User: The target is a bacterial DUF433 domain-containing protein: MTFTRITIDPVVCTGKPCIRGLRFPVARLLGLLAAGETRESVLNDYPYLEREDIDEALRYAAFLAEDEAVELHPSVPAK

The starting design is an antibody Fv: VH: QVQLVQSGAEVKKPGSSVKVSCKASGYTFTDYNMHWVRQAPGQGLEWIGVISPGLDATAYNQKFKGRATITADKSTSTAYMELSSLRSEDTAVYYCARESEVGKYGYESLGVWGQGTLVTVSS VL: QIQLTQSPSSLSASVGDRVTITCSASSSQGELYWYQQKPGKAPKAWIYKASNLQSGVPSRFSGSGSGTDYTLTISSLQPEDFATYYCQQDYRRDWTFGGGTKVEIK

Predicted starting complex, target first:
């Protein structure tokens, strides 16, 4: 899966995944949505963001959640 | 507690080089990016560049490319900034400053600063 | 490269006055931060994301603005607020400080 709007640069936000090289982490965008911001309010509050940035951030989160799902299942219960 | 301690003041002649050190303590050195910022007497703050010690990556203000070299020694938790071909206008206090996460979603500010190192360039 | 223009470059005010400092950015990209610097001291991070006070910053300070125009306001100036205030913005790998606003107490 290819994410063209998500960048990793060691000197930008300590190498966190960011939107299009901007100092705007994907985690920050997802956190705004999780706190109840709508797509429309995010785009109004951050005019440099684009609708496609939000769509791709959500796809990226879904990819990571699927990729990590086995590791988040409880291990076989400790005996 | 997080602390940045810089090397002492230097007096240099034009055309020479200076290397300022910044010893970090109280945190995992490789987890945070370190910046260098200078301030000429009576002037504002001027960004020089940044290093990611954990990933060995740097970026520079274009004004200083070719003259500034930022390095880090992970074994001593120390960052360095070397400025070559010194001129009188390079007389300034040089600061190291660490990025610090602030706020709920990891906004970055320069939250920890060294005490500053005065570099005087005079003939 | 981002250019930040602070205004005024200096001001004098009395204890208790409302003080407003402006910062205009040449680009609407990125977030705006404020730093306080007292004479002979390193700068201190003061306001992040335009309007959020760093820990320990008195509530008489506030920040506002978005896009290219930002303000720092001190609602009732105190003697300890004598300092120079810098705005800062970053875009990709570049970091830029404003020219500073020196606040002097009459």
């Amino acid at each position: 899966m290819t994410f063209t709007r998500i960048t990793i640069d060691p000197v930008v936000c300590t190498g966190k995944p960011c939107i299009r090289g901007l100092r705007f982490p994907v985690a920050r965008l997802l956190g705004l949505l999780a706190a109840g911001e709508t797509r429309e309010s995010v785009l109004n509050d951050y005019p440099y963001l684009e609708r496609e940035d939000i769509d791709e951030a959500l796809r990226y989160a879904a990819f990571l959640a699927e990729d990590e799902a086995v590791e988040l299942h409880p291990s076989v219960p400790a005996k | 507690q997080v602390q940045l301690v810089q090397s002492g003041a230097e007096v240099k002649k034009p055309g020479s080089s200076v290397k300022v050190s910044c010893k970090a303590s109280g945190y995992t050195f490789t987890d945070y990016n370190m910046h260098w910022v200078r301030q000429a007497p009576g002037q504002g703050l001027e960004w020089i560049g940044v290093i990611s010690p954990g990933l060995d990556a740097t970026a520079y203000n274009q004004k200083f490319k070719g003259r500034a070299t930022i390095t880090a020694d992970k074994s001593t938790s120390t960052a360095y900034m070397e400025l070559s071909s010194l001129r009188s206008e390079d007389t300034a206090v040089y600061y190291c400053a660490r990025e610090s996460e602030v706020g709920k979603y990891g906004y970055e500010s320069l939250g920890v600063w060294g005490q500053g190192t005065l570099v005087t360039v005079s003939s | 490269q981002i250019q930040l223009t602070q205004s005024p470059s200096s001001l004098s005010a009395s204890v208790g006055d409302r003080v407003t400092i402006t910062c205009s950015a040449s680009s609407s990209q990125g977030e705006l931060y404020w730093y306080q610097q007292k004479p002979g001291k390193a700068p201190k991070a003061w306001i992040y994301k335009a309007s959020n006070l760093q820990s320990g910053v008195p509530s008489r300070f506030s920040g506002s603005g978005s896009g290219t125009d930002y303000t720092l306001t001190i609602s009732s100036l105190q003697p300890e607020d004598f300092a120079t205030y810098y705005c800062q913005q970053d875009y990709r790998r570049d970091w830029t400080f404003g020219g500073g606003t020196k606040v002097e107490i009459k």

How does it sit on the target?

Expert: All structures and binding changes here are computed, not measured. Numbering is sequential along each chain; HC and LC mark the antibody's heavy and light chains, and unlabelled residues are the target's.

The site is mostly loops. HC N33, S52, L55 and A57 gather around target P10, while HC V50 meets target V11. Salt bridges join HC E99 and LC D90 to target R23, HC E101 to target K16, LC E31 to target R28, and LC R93 to target D9. HC Y105 and Y107 lie against a target helix at R28.

User: Would HC N33->E + HC E108->I strengthen the grip?

Expert: No, it is predicted to weaken it. HC N33 hydrogen-bonds to the backbone of P10, and HC E108 rests against C13. Glutamate lacks asparagine's hydrogen-bond donor, which may matter, but the variant cannot be placed reliably and neither edit is isolated.

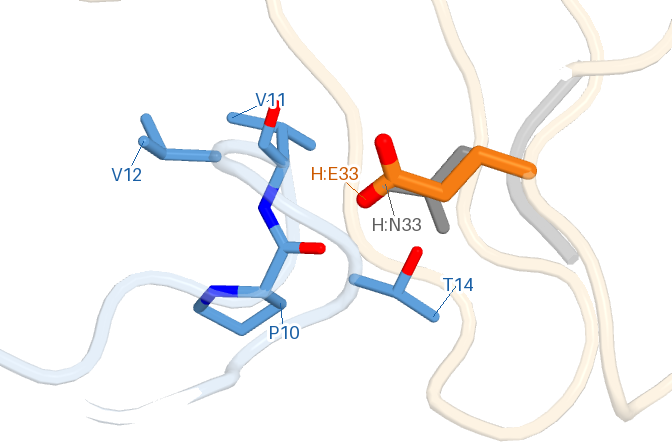
HC N33->E laid onto the earlier pose near target P10, V11, V12 and T14, with the old side chain gray, the new orange and target residues blue. Only one of the repeated predictions is pictured each time, with dashes for its possible hydrogen bonds; the text goes by what most predictions agree on, which may be fewer bonds.

User: Should HC G106->P + LC R93->S go into affinity maturation?

Expert: No; it is expected to undermine binding. HC G106 has no stable contact, but LC R93 pairs with D9 and touches V11. The new pose is uncertain, though serine cannot form that salt bridge and proline may constrain CDR-H3.

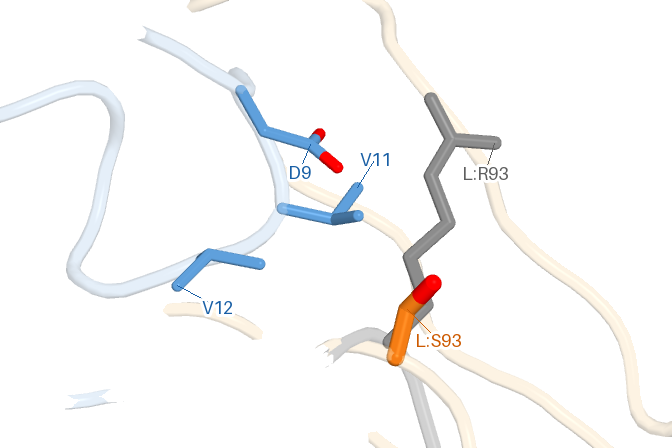
LC R93->S beside target D9, V11 and V12.

User: How would binding shift with HC A57->F + LC G30->L?

Expert: It would likely weaken, by prediction. HC A57 sits against P10, while LC G30 makes no lasting contact. Both edits add bulk, so crowding is plausible, but no dependable pose shows it.

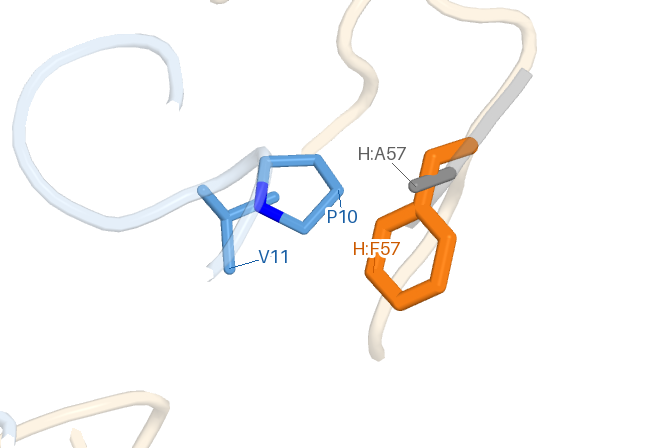
HC A57->F beside target P10 and V11.

User: What is the expected outcome of HC E108->R?

Expert: Diminished binding is expected. The glutamate lies against C13, and the arginine variant has no clear placement. Nearby K16 and R23 may repel another positive charge. The start remains the best design so far.

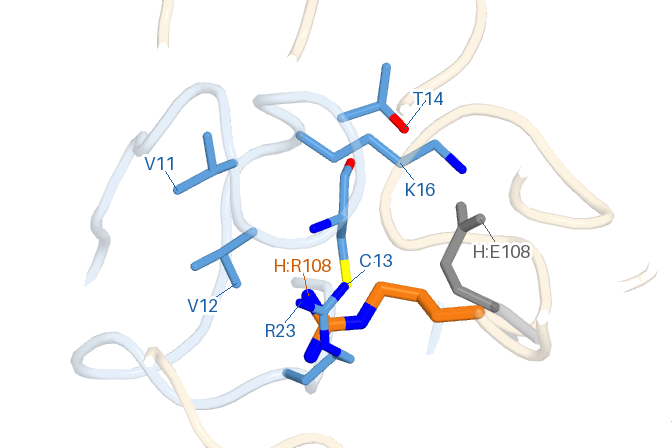
HC E108->R laid onto the earlier pose near target C13, T14, K16 and R23.

User: Would HC L55->Y tighten the hold?

Expert: Yes, it strengthens predicted binding. Both side chains touch P10 from CDR-H2, but a flat aromatic face often nests well against a proline ring, which may explain the gain. This becomes the best design so far.

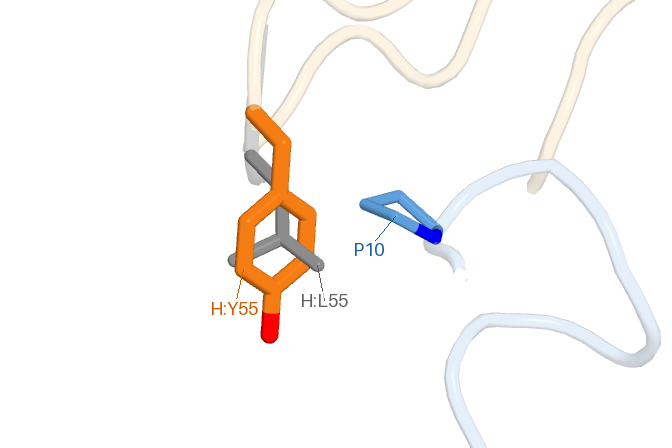
HC L55->Y beside target P10.

User: Should LC D90->E be added?

Expert: No; it seems to undermine modelled binding. Either acid contacts R23 and forms a salt bridge with it, but the variant loses the bridge from HC E99 to that arginine. The extra methylene may disturb an arrangement shared by both chains.

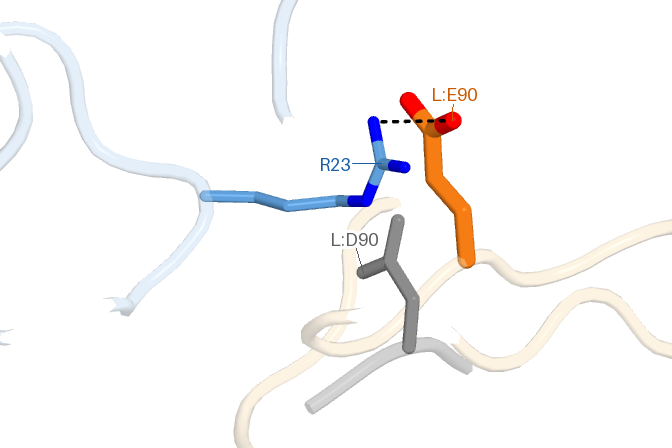
LC D90->E beside target R23.

User: How would binding respond to HC G106->K + LC D90->W?

Expert: It is predicted to weaken. The tryptophan still leans on R23 but cannot pair with its charge. HC G106 grazes C13 and R28, whereas the lysine finds no consistent partner. HC Y107 trades packing against R28 for T14 and K16, HC N33 gains T14, and HC Y105 leaves G31, suggesting that CDR-H3 shifts.

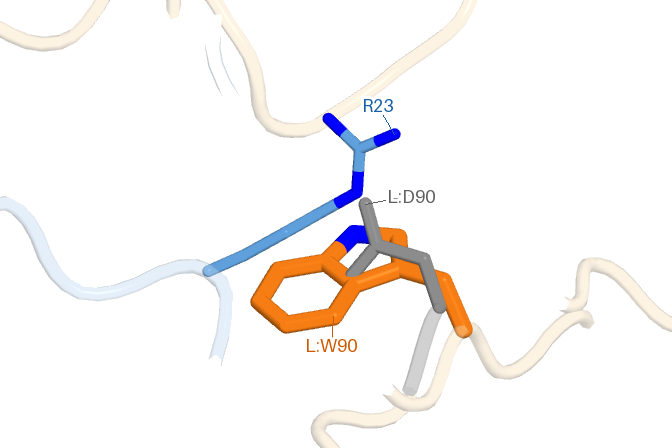
LC D90->W beside target R23.

User: What should I expect from HC S52->F?

Expert: Greatly diminished binding is predicted. The small serine sits directly against P10, and a phenyl ring may simply not fit there. The variant has no trustworthy pose to confirm this.

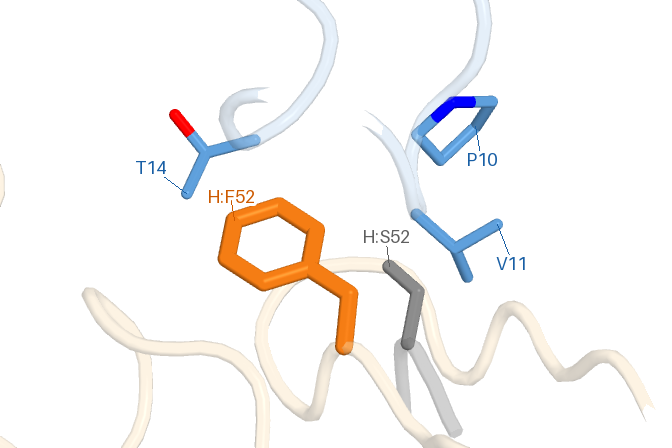
HC S52->F beside target P10, V11 and T14.

User: Would LC G30->Y + LC E31->L improve the grip?

Expert: No, the computed grip is far weaker. LC G30 has no regular partner, but LC E31 bridges to R28 and hydrogen-bonds to Y48. Leucine can do neither, and tyrosine may crowd the loop. With the pose unresolved, either could be responsible.

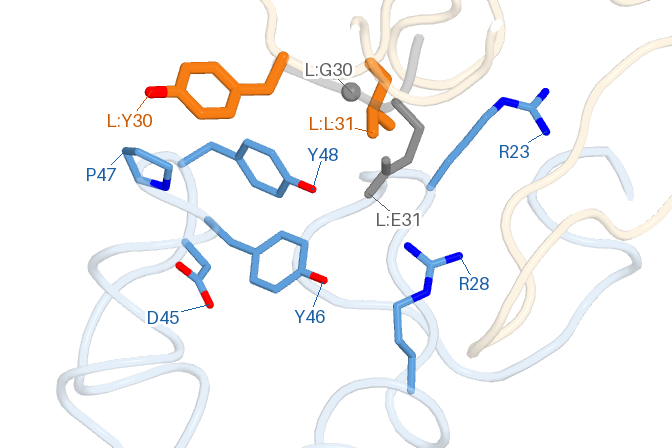
LC G30->Y + LC E31->L near target R23, R28, Y46 and Y48.

User: Does HC E108->M + HC S109->V belong in the design?

Expert: Yes; it is predicted to boost binding greatly. In the best design so far, HC E108 touches C13, hydrogen-bonds to T14 and bridges to K16 and R23. Methionine keeps only the C13 contact, HC Y105 loses G31, and neither serine nor valine at HC 109 engages the target steadily.

Those losses do not explain the gain. Methionine may be cheaper to bury than a charge, or valine may steady CDR-H3. Both edits are carried forward.

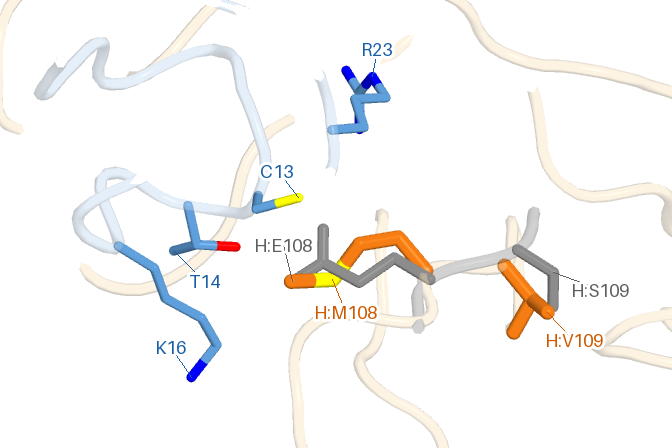
HC E108->M + HC S109->V near target C13, T14, K16 and R23.

User: How would binding shift if the antibody took on HC Y107->Q?

Expert: Predicted binding would weaken. The tyrosine both lies against R28 and hydrogen-bonds to it, while glutamine holds no contact. The backbone bonds from HC Y105 and HC G106 to R28 also vanish, as does LC R92's contact with G21. The ring may therefore brace the surrounding loop.

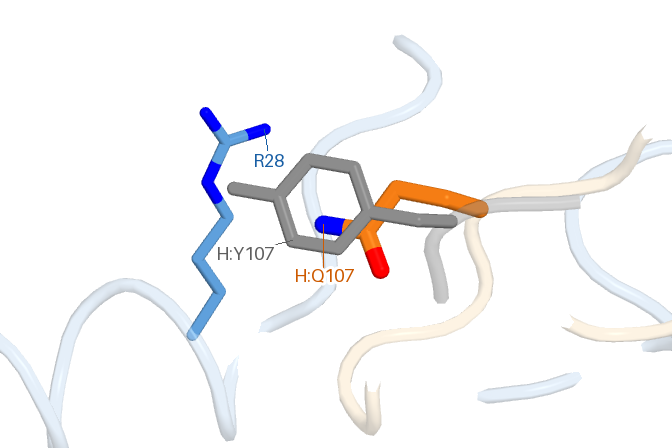
HC Y107->Q beside target R28.

User: What is the likely outcome of HC G106->Y?

Expert: Diminished binding is expected. Tyrosine gains packing against C13, K16 and P25, but the glycine's backbone bond to R28 goes. So do the salt bridges from HC E101 to K16 and LC E31 to R28. The added bulk seems to displace more than it contributes.

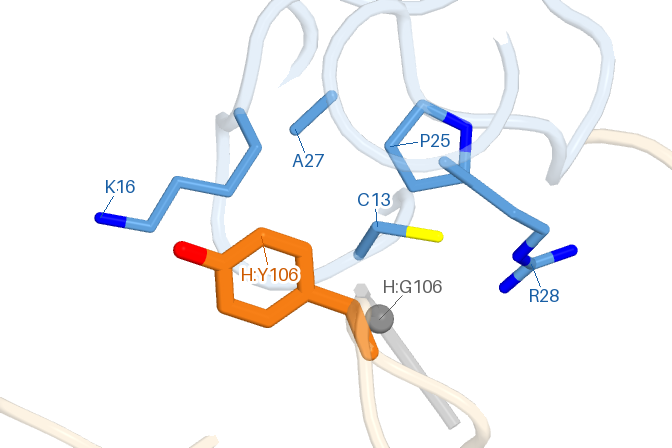
HC G106->Y near target C13, K16, P25 and R28.

User: Would LC Q29->L + LC G30->N strengthen the hold?

Expert: No, it loosens the modelled hold. Unlike glycine, the asparagine touches R23 and Y48, hydrogen-bonding to Y48 and the R23 backbone. However, leucine only brushes Y48, where LC Q29 packs. LC D90 also loses its bridge to R23, and LC R92 leaves G21. These costs may outweigh the new bonds.

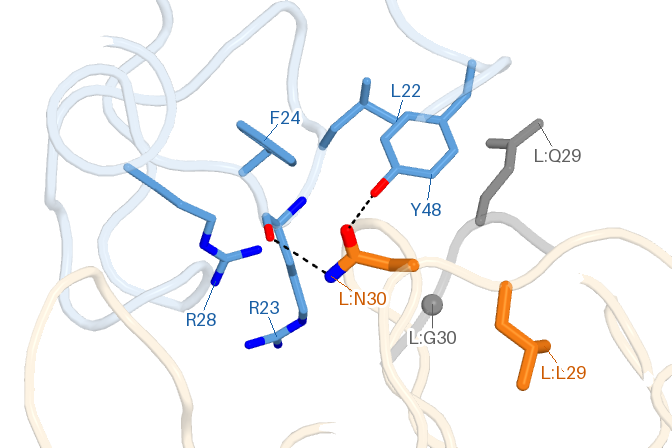
LC Q29->L + LC G30->N near target L22, R23 and Y48.

User: Should HC A57->W + LC W95->E go in?

Expert: No; it is expected to undermine binding severely. HC A57 meets P10, and LC W95 lies against R23. The variant cannot be positioned with confidence, but it may crowd the proline while removing the arginine's aromatic support.

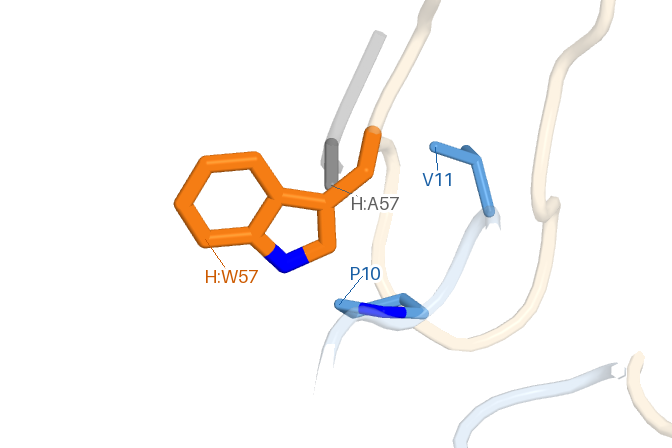
HC A57->W beside target P10 and V11.

User: How would binding change with HC V50->I + LC D90->Q?

Expert: It is predicted to strengthen. Isoleucine keeps the V11 contact and may fill that space better. Glutamine stays against R23, exchanging a salt bridge for a hydrogen bond. LC E31 loses its bridge to R28, but LC R92 no longer sits close to the like-charged R20, possibly easing repulsion. Neither edit earns sole credit, and both enter the best design so far.

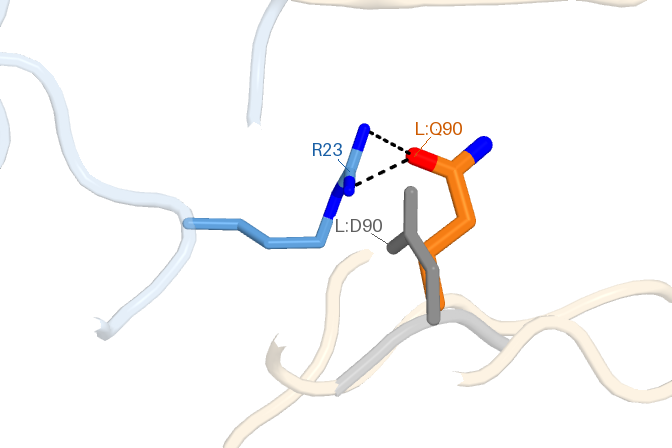
LC D90->Q beside target R23.

User: What is expected of LC Q54->L + LC Q90->D?

Expert: Diminished binding is the prediction. The salt bridges from LC 90 to R23 and LC E31 to R28 return, while LC 54 has no stable contact either way. The contacts do not explain the decline. Glutamine may suit LC 90 better, though the leucine could act indirectly.

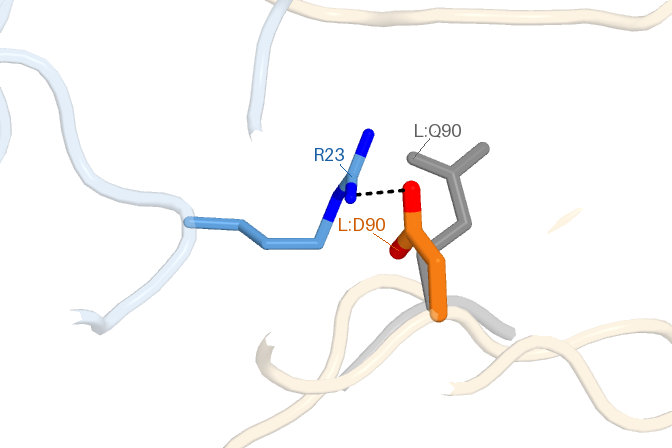
LC Q90->D beside target R23.

User: Would HC Y105->N + HC G106->V strengthen the grip?

Expert: No, the predicted grip is much weaker. Both backbone bonds to R28 survive, and valine adds packing against C13, K16 and P25. Asparagine still touches R28 but lacks the tyrosine's contact with A27. Losing the ring or forcing a branched residue into a glycine position could be costly; this round cannot separate them.

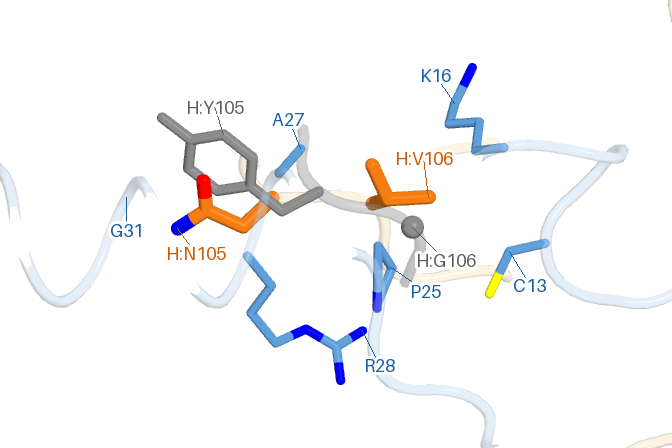
HC Y105->N + HC G106->V near target C13, K16, P25, A27 and R28.

User: Which variant ranks highest overall?

Expert: The one carrying HC V50->I + HC L55->Y + HC E108->M + HC S109->V + LC D90->Q. It is predicted to bind far better than the start, with a confidently modelled interface.

Its sequence is: VH: QVQLVQSGAEVKKPGSSVKVSCKASGYTFTDYNMHWVRQAPGQGLEWIGIISPGYDATAYNQKFKGRATITADKSTSTAYMELSSLRSEDTAVYYCARESEVGKYGYMVLGVWGQGTLVTVSS VL: QIQLTQSPSSLSASVGDRVTITCSASSSQGELYWYQQKPGKAPKAWIYKASNLQSGVPSRFSGSGSGTDYTLTISSLQPEDFATYYCQQQYRRDWTFGGGTKVEIK

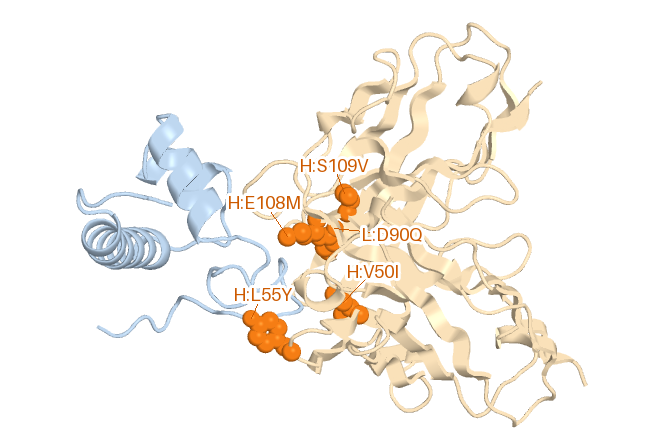
The whole final complex, with the target pale blue, the binder pale orange and side chains that differ from the start as orange spheres.

User: What does this target want from a binder?

Expert: Around target P10 and V11, the predictions favor aromatic HC Y55, small HC S52 and HC A57, hydrophobic HC I50 and hydrogen-bonding HC N33. At target R28, they favor aromatic HC Y105 and HC Y107 with glycine between them. Beside target C13, they favor uncharged HC M108, together with HC V109.

Target R23 is best served by polar LC Q90 and aromatic LC W95, while HC E101 and LC R93 supply opposite charges to target K16 and D9. Several of these preferences rest on paired edits or contacts alone.

The predictions argue against bulk at HC 52 or 57, arginine at HC 108, replacing HC G106, and the tested changes across LC 29 to 31. Extra contacts or salt bridges alone do not ensure better predicted binding.